Biochemist: The target is the quinol monooxygenase YgiN from Microbacteriaceae, and the binder is a minibinder of 94 residues.

Target sequence: MTLRHVVTWTFAEPDPAARMRQLLEFKALLDALPPVIPEILALEVGINELYPDANWHITLVSEFADQAALERYQVHPAHKAVIEHNRGRTSGRAAVDFTVA

Starting design: GIEKLEKNPGESDKKYLKRILRIIEKVAPGMPKEDQRNFKKVKKKVEKASPKKLRWLSRAGQRIARDMMRYGLDNVADVARIILAELALMLLHN

Where on the target does the binder sit?

Structural biologist: Mostly along a helix running from M20 to L33, and on a second helical patch made of P77, A78, A81 and V82. The target's loop residues P35, V36 and E49 and strand residue I47 complete the site. The binder faces it with helices 3 and 4 and the loop between them. Every structure and outcome here is a computational prediction, with nothing measured in an assay.

Biochemist: What happens with Y to N at position 71, together with D to Q at position 78?

Structural biologist: The binder's Y71, in helix 3, lies against target M20, L24, I47 and E49 and hydrogen bonds to E49. Its D78, in helix 4, touches target R21. The mutant ranks far worse, so the start remains the working design. It cannot be placed reliably on the target, leaving no new contacts to describe. Losing the aromatic ring is a plausible cause, but the two mutations cannot be separated.

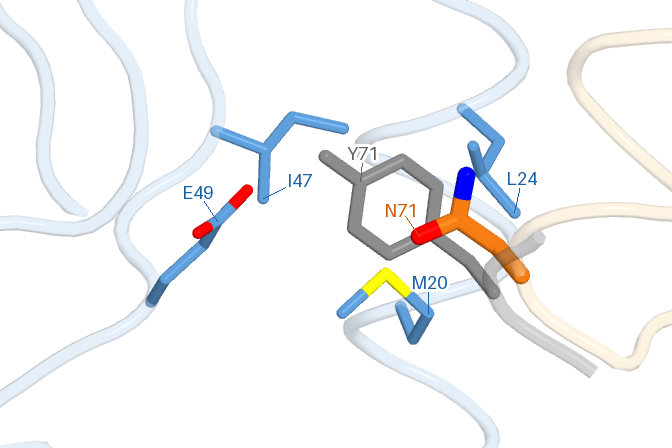
Y to N at position 71, with the old side chain gray, the new one orange, and target M20, L24, I47 and E49 blue. Only one of the repeated predictions is pictured each time, with dashes for its possible hydrogen bonds; the text goes by what most predictions agree on, which may be fewer bonds.

Biochemist: How about M to F at position 68 with R to Y at position 70?

Structural biologist: Both are in helix 3, where M68 touches target L24 and R70 forms a salt bridge with target E49. The pair is predicted to be tolerated, with no gain, and is not kept. F68 still meets L24, Y70 touches and hydrogen bonds to E49, and binder L73 gains target M20. Each replacement keeps the old partner, which may explain the tie.

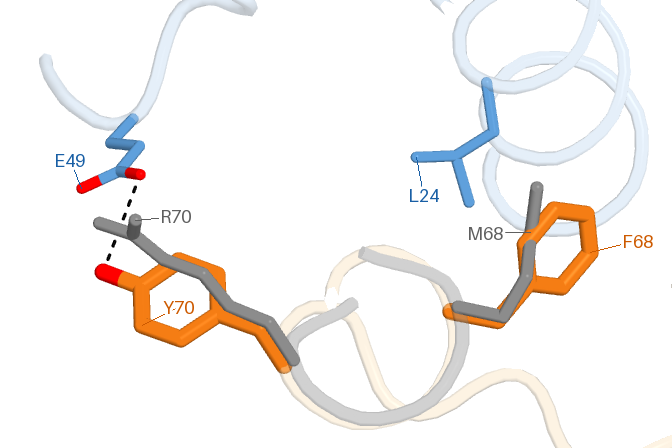
M to F at position 68 and R to Y at position 70, with target L24 and E49.

Biochemist: And M to A at position 68, by itself?

Structural biologist: This shortens the side chain resting on target L24. The mutant comes out ahead in the prediction and becomes the working design. A68 only grazes L24, while binder I82 now reaches it. Bulk seems unnecessary here, and a small nonpolar residue may let helix 4 settle closer to the target.

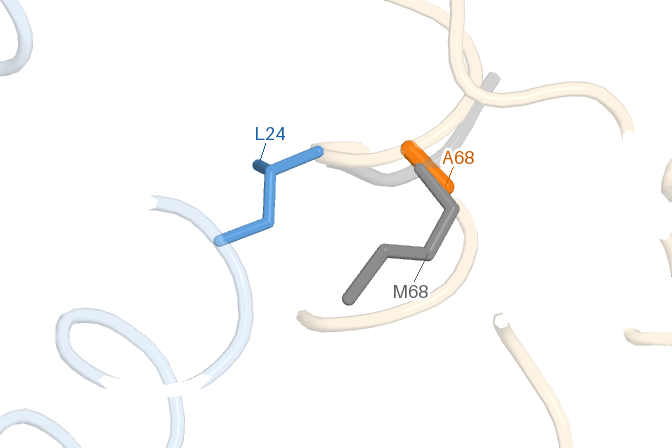
M to A at position 68, with target L24.

Biochemist: What does L to E at position 89 do?

Structural biologist: The binder's L89, in helix 4, sits among target L29, A78 and V82. The mutation is predicted to be severely damaging and is dropped. E89 keeps only L29. Binder E86 moves from target A32 to L29, and binder W56 picks up target V36. The likely problem is placing a charged group in a hydrophobic patch, where it gives up water without finding a partner.

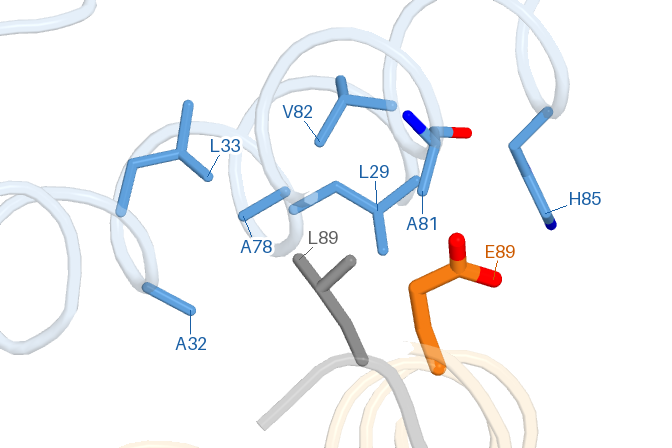
L to E at position 89, with target L29, A32, L33, A78, A81, V82 and H85.

Biochemist: What about A to K at position 68?

Structural biologist: The working design's alanine makes only faint contact with target L24. Lysine ranks far worse, so alanine stays. K68 finds no consistent partner on the target. Since methionine and phenylalanine are both accommodated here, I suspect the charge beside a hydrophobic surface costs more than the length.

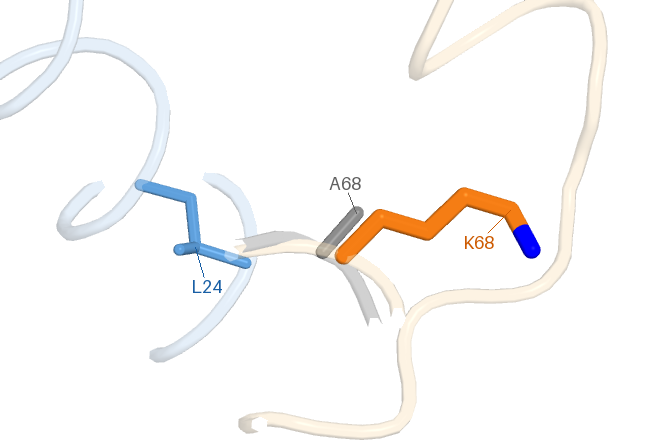
A to K at position 68, with target L24.

Biochemist: Take W to D at position 56, with L to V at position 73.

Structural biologist: The binder's W56, in helix 3, leans on target P35, and its loop residue L73 touches target R21 and L24. The pair is predicted to be advantageous, and both mutations join the working design. D56 hardly reaches P35, while V73 keeps both partners and adds target M20. Target L24 also gains contact with binder D67 and loses it with binder Y71. The shorter valine may seat the loop better, or removing the large tryptophan may help, but neither can be credited alone.

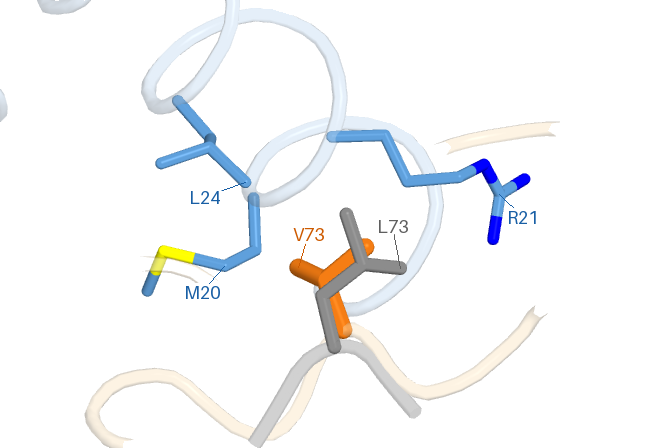
L to V at position 73, with target M20, R21 and L24.

Biochemist: How does A to L at position 85 fare?

Structural biologist: The binder's A85, in helix 4, just brushes target E25 and L29. The mutant ranks about level with the working design and is not carried forward. L85 rests against target E25 and H85, and binder R81 forms a salt bridge with E25. The contacts do not explain why these additions bring no benefit.

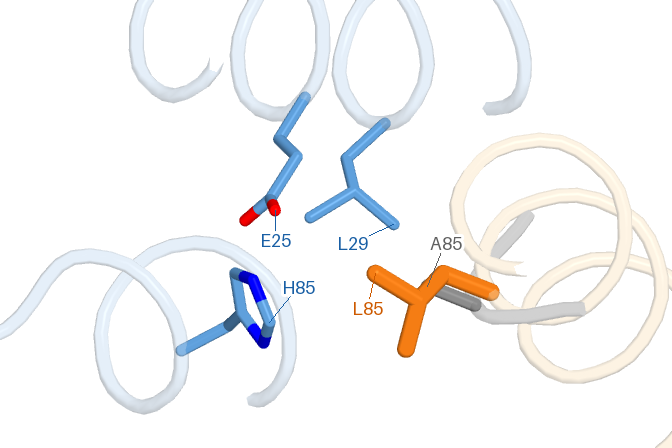
A to L at position 85, with target E25, L29 and H85.

Biochemist: And L to V at position 89?

Structural biologist: This is the leucine lying against target L29, A78 and V82. Valine is predicted to be tolerated but no better, so leucine stays. V89 holds on to V82 and trades the other two for target A32. Given the glutamate result, nonpolar character appears to matter more here than exact reach.

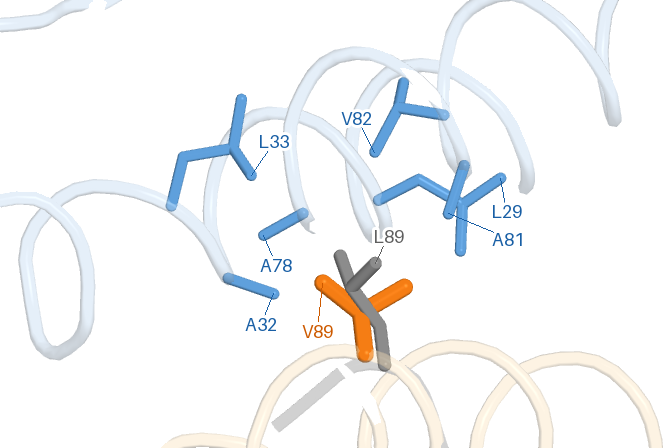
L to V at position 89, with target L29, A32, L33, A78, A81 and V82.

Biochemist: What about R to K at position 70?

Structural biologist: The arginine is paired with target E49 in a salt bridge. The mutant comes out about even in the prediction, and the working design is unchanged. K70 makes the same bridge, so either positive side chain seems to serve.

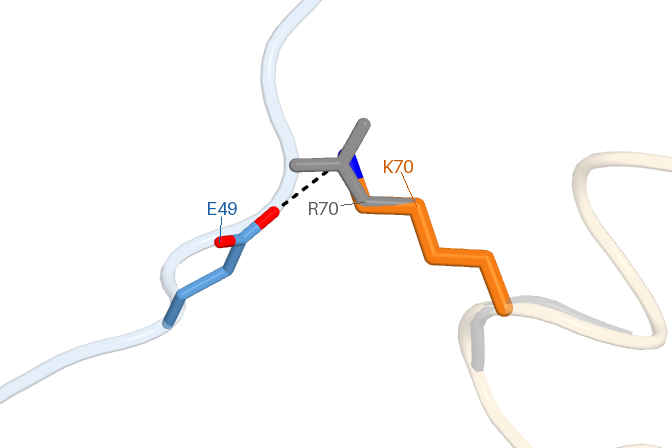
R to K at position 70, with target E49.

Biochemist: What happens with E to A at position 86?

Structural biologist: In the working design, E86 in helix 4 lies over target A28 and A32. The mutant ranks better and becomes the working design. A86 only skims target A28, L29 and A32, and binder D56 now rests on target P35. That stretch of target helix is nonpolar, so removing a long, charged side chain probably relieves a mismatch, even though direct contact shrinks.

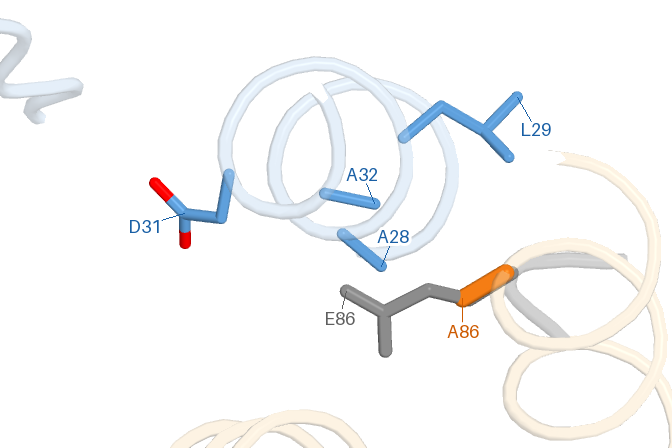
E to A at position 86, with target A28, L29, D31 and A32.

Biochemist: And M to L at position 90?

Structural biologist: The binder's M90, in helix 4, touches target A32 and P35. The mutation is predicted to be neutral and is not adopted. L90 reaches the same residues, suggesting that either medium-sized hydrophobic side chain can cover this spot.

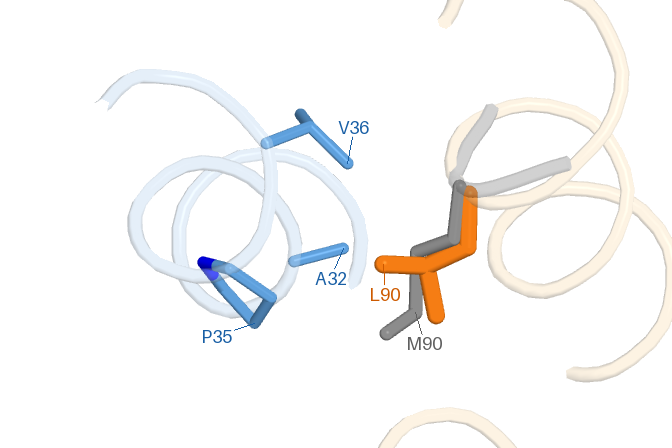
M to L at position 90, with target A32, P35 and V36.

Biochemist: How about D to S at position 67?

Structural biologist: The binder's D67, in helix 3, touches target K27 and forms a salt bridge with it, but also lies near the negative charge of target D31. The mutant ranks about the same, so aspartate stays. S67 has only marginal contact with target L24 and K27, and binder H93 gains a hydrogen bond between its backbone and that of target A78. Losing an attraction and a repulsion together may roughly cancel out.

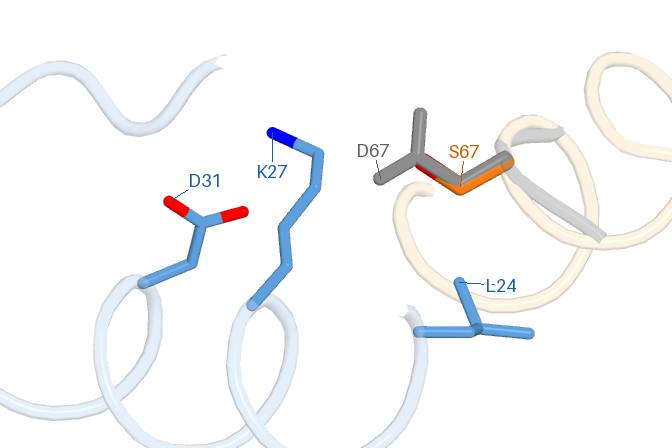
D to S at position 67, with target L24, K27 and D31.

Biochemist: What does R to Y at position 70 do on its own?

Structural biologist: It replaces the arginine bridging to target E49. The change is predicted to be tolerated, without improvement, and is left out. Y70 lies against E49 and hydrogen bonds to it, and the backbone bond between binder H93 and target A78 appears here too. A neutral hydrogen bond donor can apparently stand in for the positive charge.

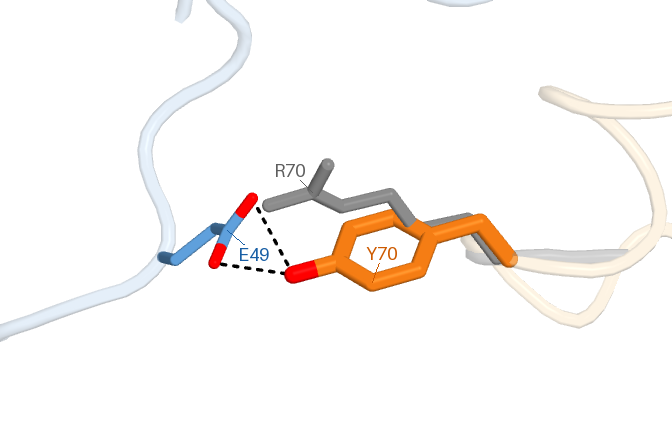
R to Y at position 70, with target E49.

Biochemist: Consider Y to F at position 71, with L to Y at position 89.

Structural biologist: The binder's Y71 now touches target M20, I47 and E49, hydrogen bonding to E49, while its L89 meets target L29, A78 and V82. The mutant comes out behind in the prediction, and neither mutation is kept. F71 retains its neighbours but loses the hydrogen bond. Y89 touches target L29, A81, V82 and H85, with hydrogen bonds to H85 and the A81 backbone, and binder N94 reaches target V36. The cost could lie in the missing hydroxyl at 71, the larger and more polar residue at 89, or both.

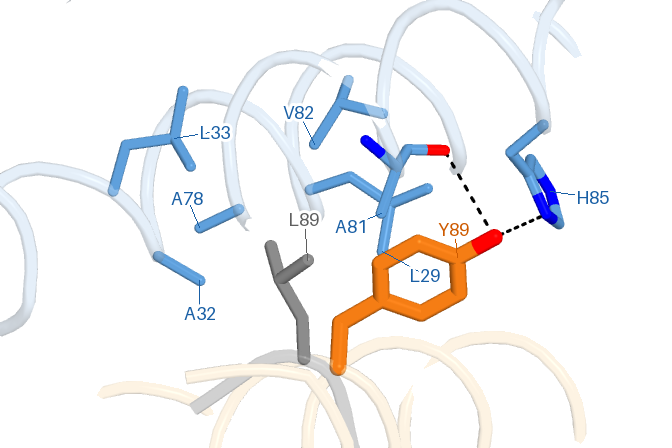
L to Y at position 89, with target L29, A32, L33, A78, A81, V82 and H85.

Biochemist: And K to G at position 4?

Structural biologist: K4 sits in a loop near the binder's N terminus and has no lasting contact with the target. The ranking is essentially unchanged, and lysine stays. G4 does not engage the target either, which is probably why it makes little difference.

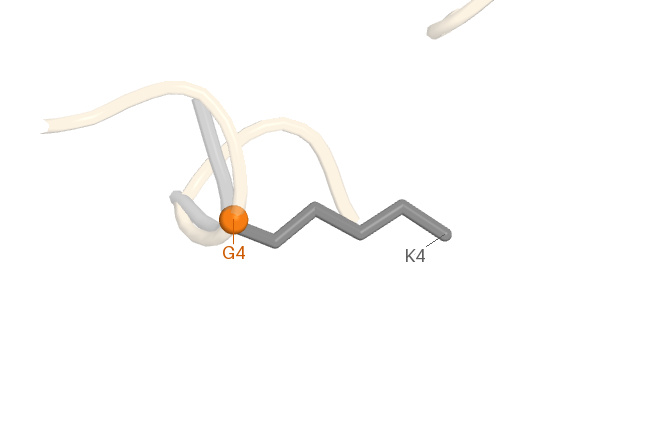
K to G at position 4, with no target residue near enough to be drawn.

Biochemist: What about Y to V at position 71, with I to K at position 82?

Structural biologist: The tyrosine spans target M20, I47 and E49, with its hydrogen bond to E49, and binder I82, in helix 4, lies on target L24 and E25. The pair is predicted to be damaging and is set aside. V71 reaches only M20. K82 keeps both partners, adds target R21 and hydrogen bonds to its backbone. Binder V73 loses target M20, while binder L89 gains target L33. Reduced coverage at 71 is a reasonable explanation, though a new charge near target L24 could also contribute.

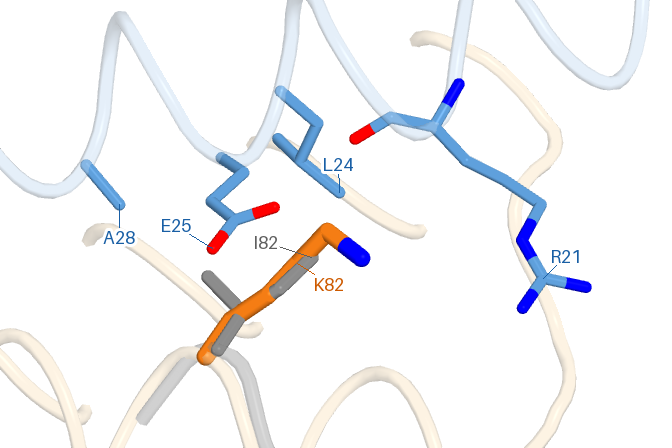
I to K at position 82, with target R21, L24, E25 and A28.

Biochemist: Which design ranks best overall?

Structural biologist: The one carrying W to D at position 56, M to A at position 68, L to V at position 73 and E to A at position 86. It ranks far better than the start, and its interface is predicted with confidence.

Final design: GIEKLEKNPGESDKKYLKRILRIIEKVAPGMPKEDQRNFKKVKKKVEKASPKKLRDLSRAGQRIARDAMRYGVDNVADVARIILAALALMLLHN

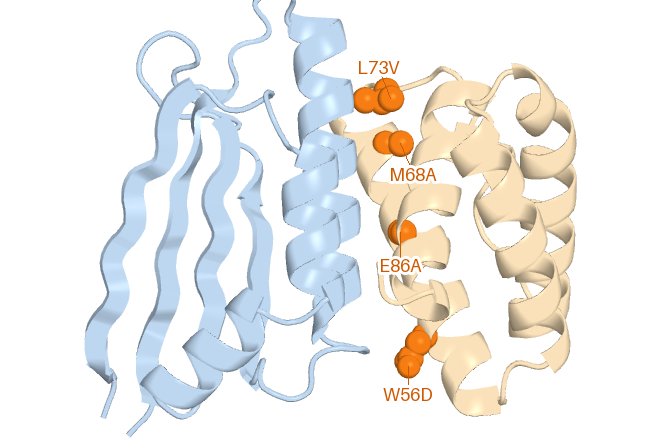
The whole final complex, with the target pale blue, the binder pale orange and the side chains that differ from the start as orange spheres.

Biochemist: So what does this target want from a binder?

Structural biologist: The predictions favor a nonpolar core with polar partners around it. In the best design, binder Y71 covers target M20 and I47 and hydrogen bonds to E49. Every mutant lacking that tyrosine ranks lower, though each carries a second mutation. Binder V73 and I82 share target L24. Position 89 suits leucine or valine against target V82 and its neighbours, and position 90 suits methionine or leucine over target A32 and P35. At binder positions 68 and 86, which face nonpolar parts of the target helix, alanine is favored over the larger starting residues.

The polar contacts look more flexible. Binder position 70 can meet target E49 with arginine, lysine or tyrosine, and position 67 accepts aspartate or serine. Binder R63 and D78 form modelled salt bridges with target D31 and R21, respectively, and binder I64 rests on target A28, but no mutant isolates their value.

Above all, the predictions favor avoiding charge against the nonpolar surface, as with lysine at 68 or glutamate at 86 or 89. They also give no reward for the extra bulk of leucine at 85, despite its added contacts.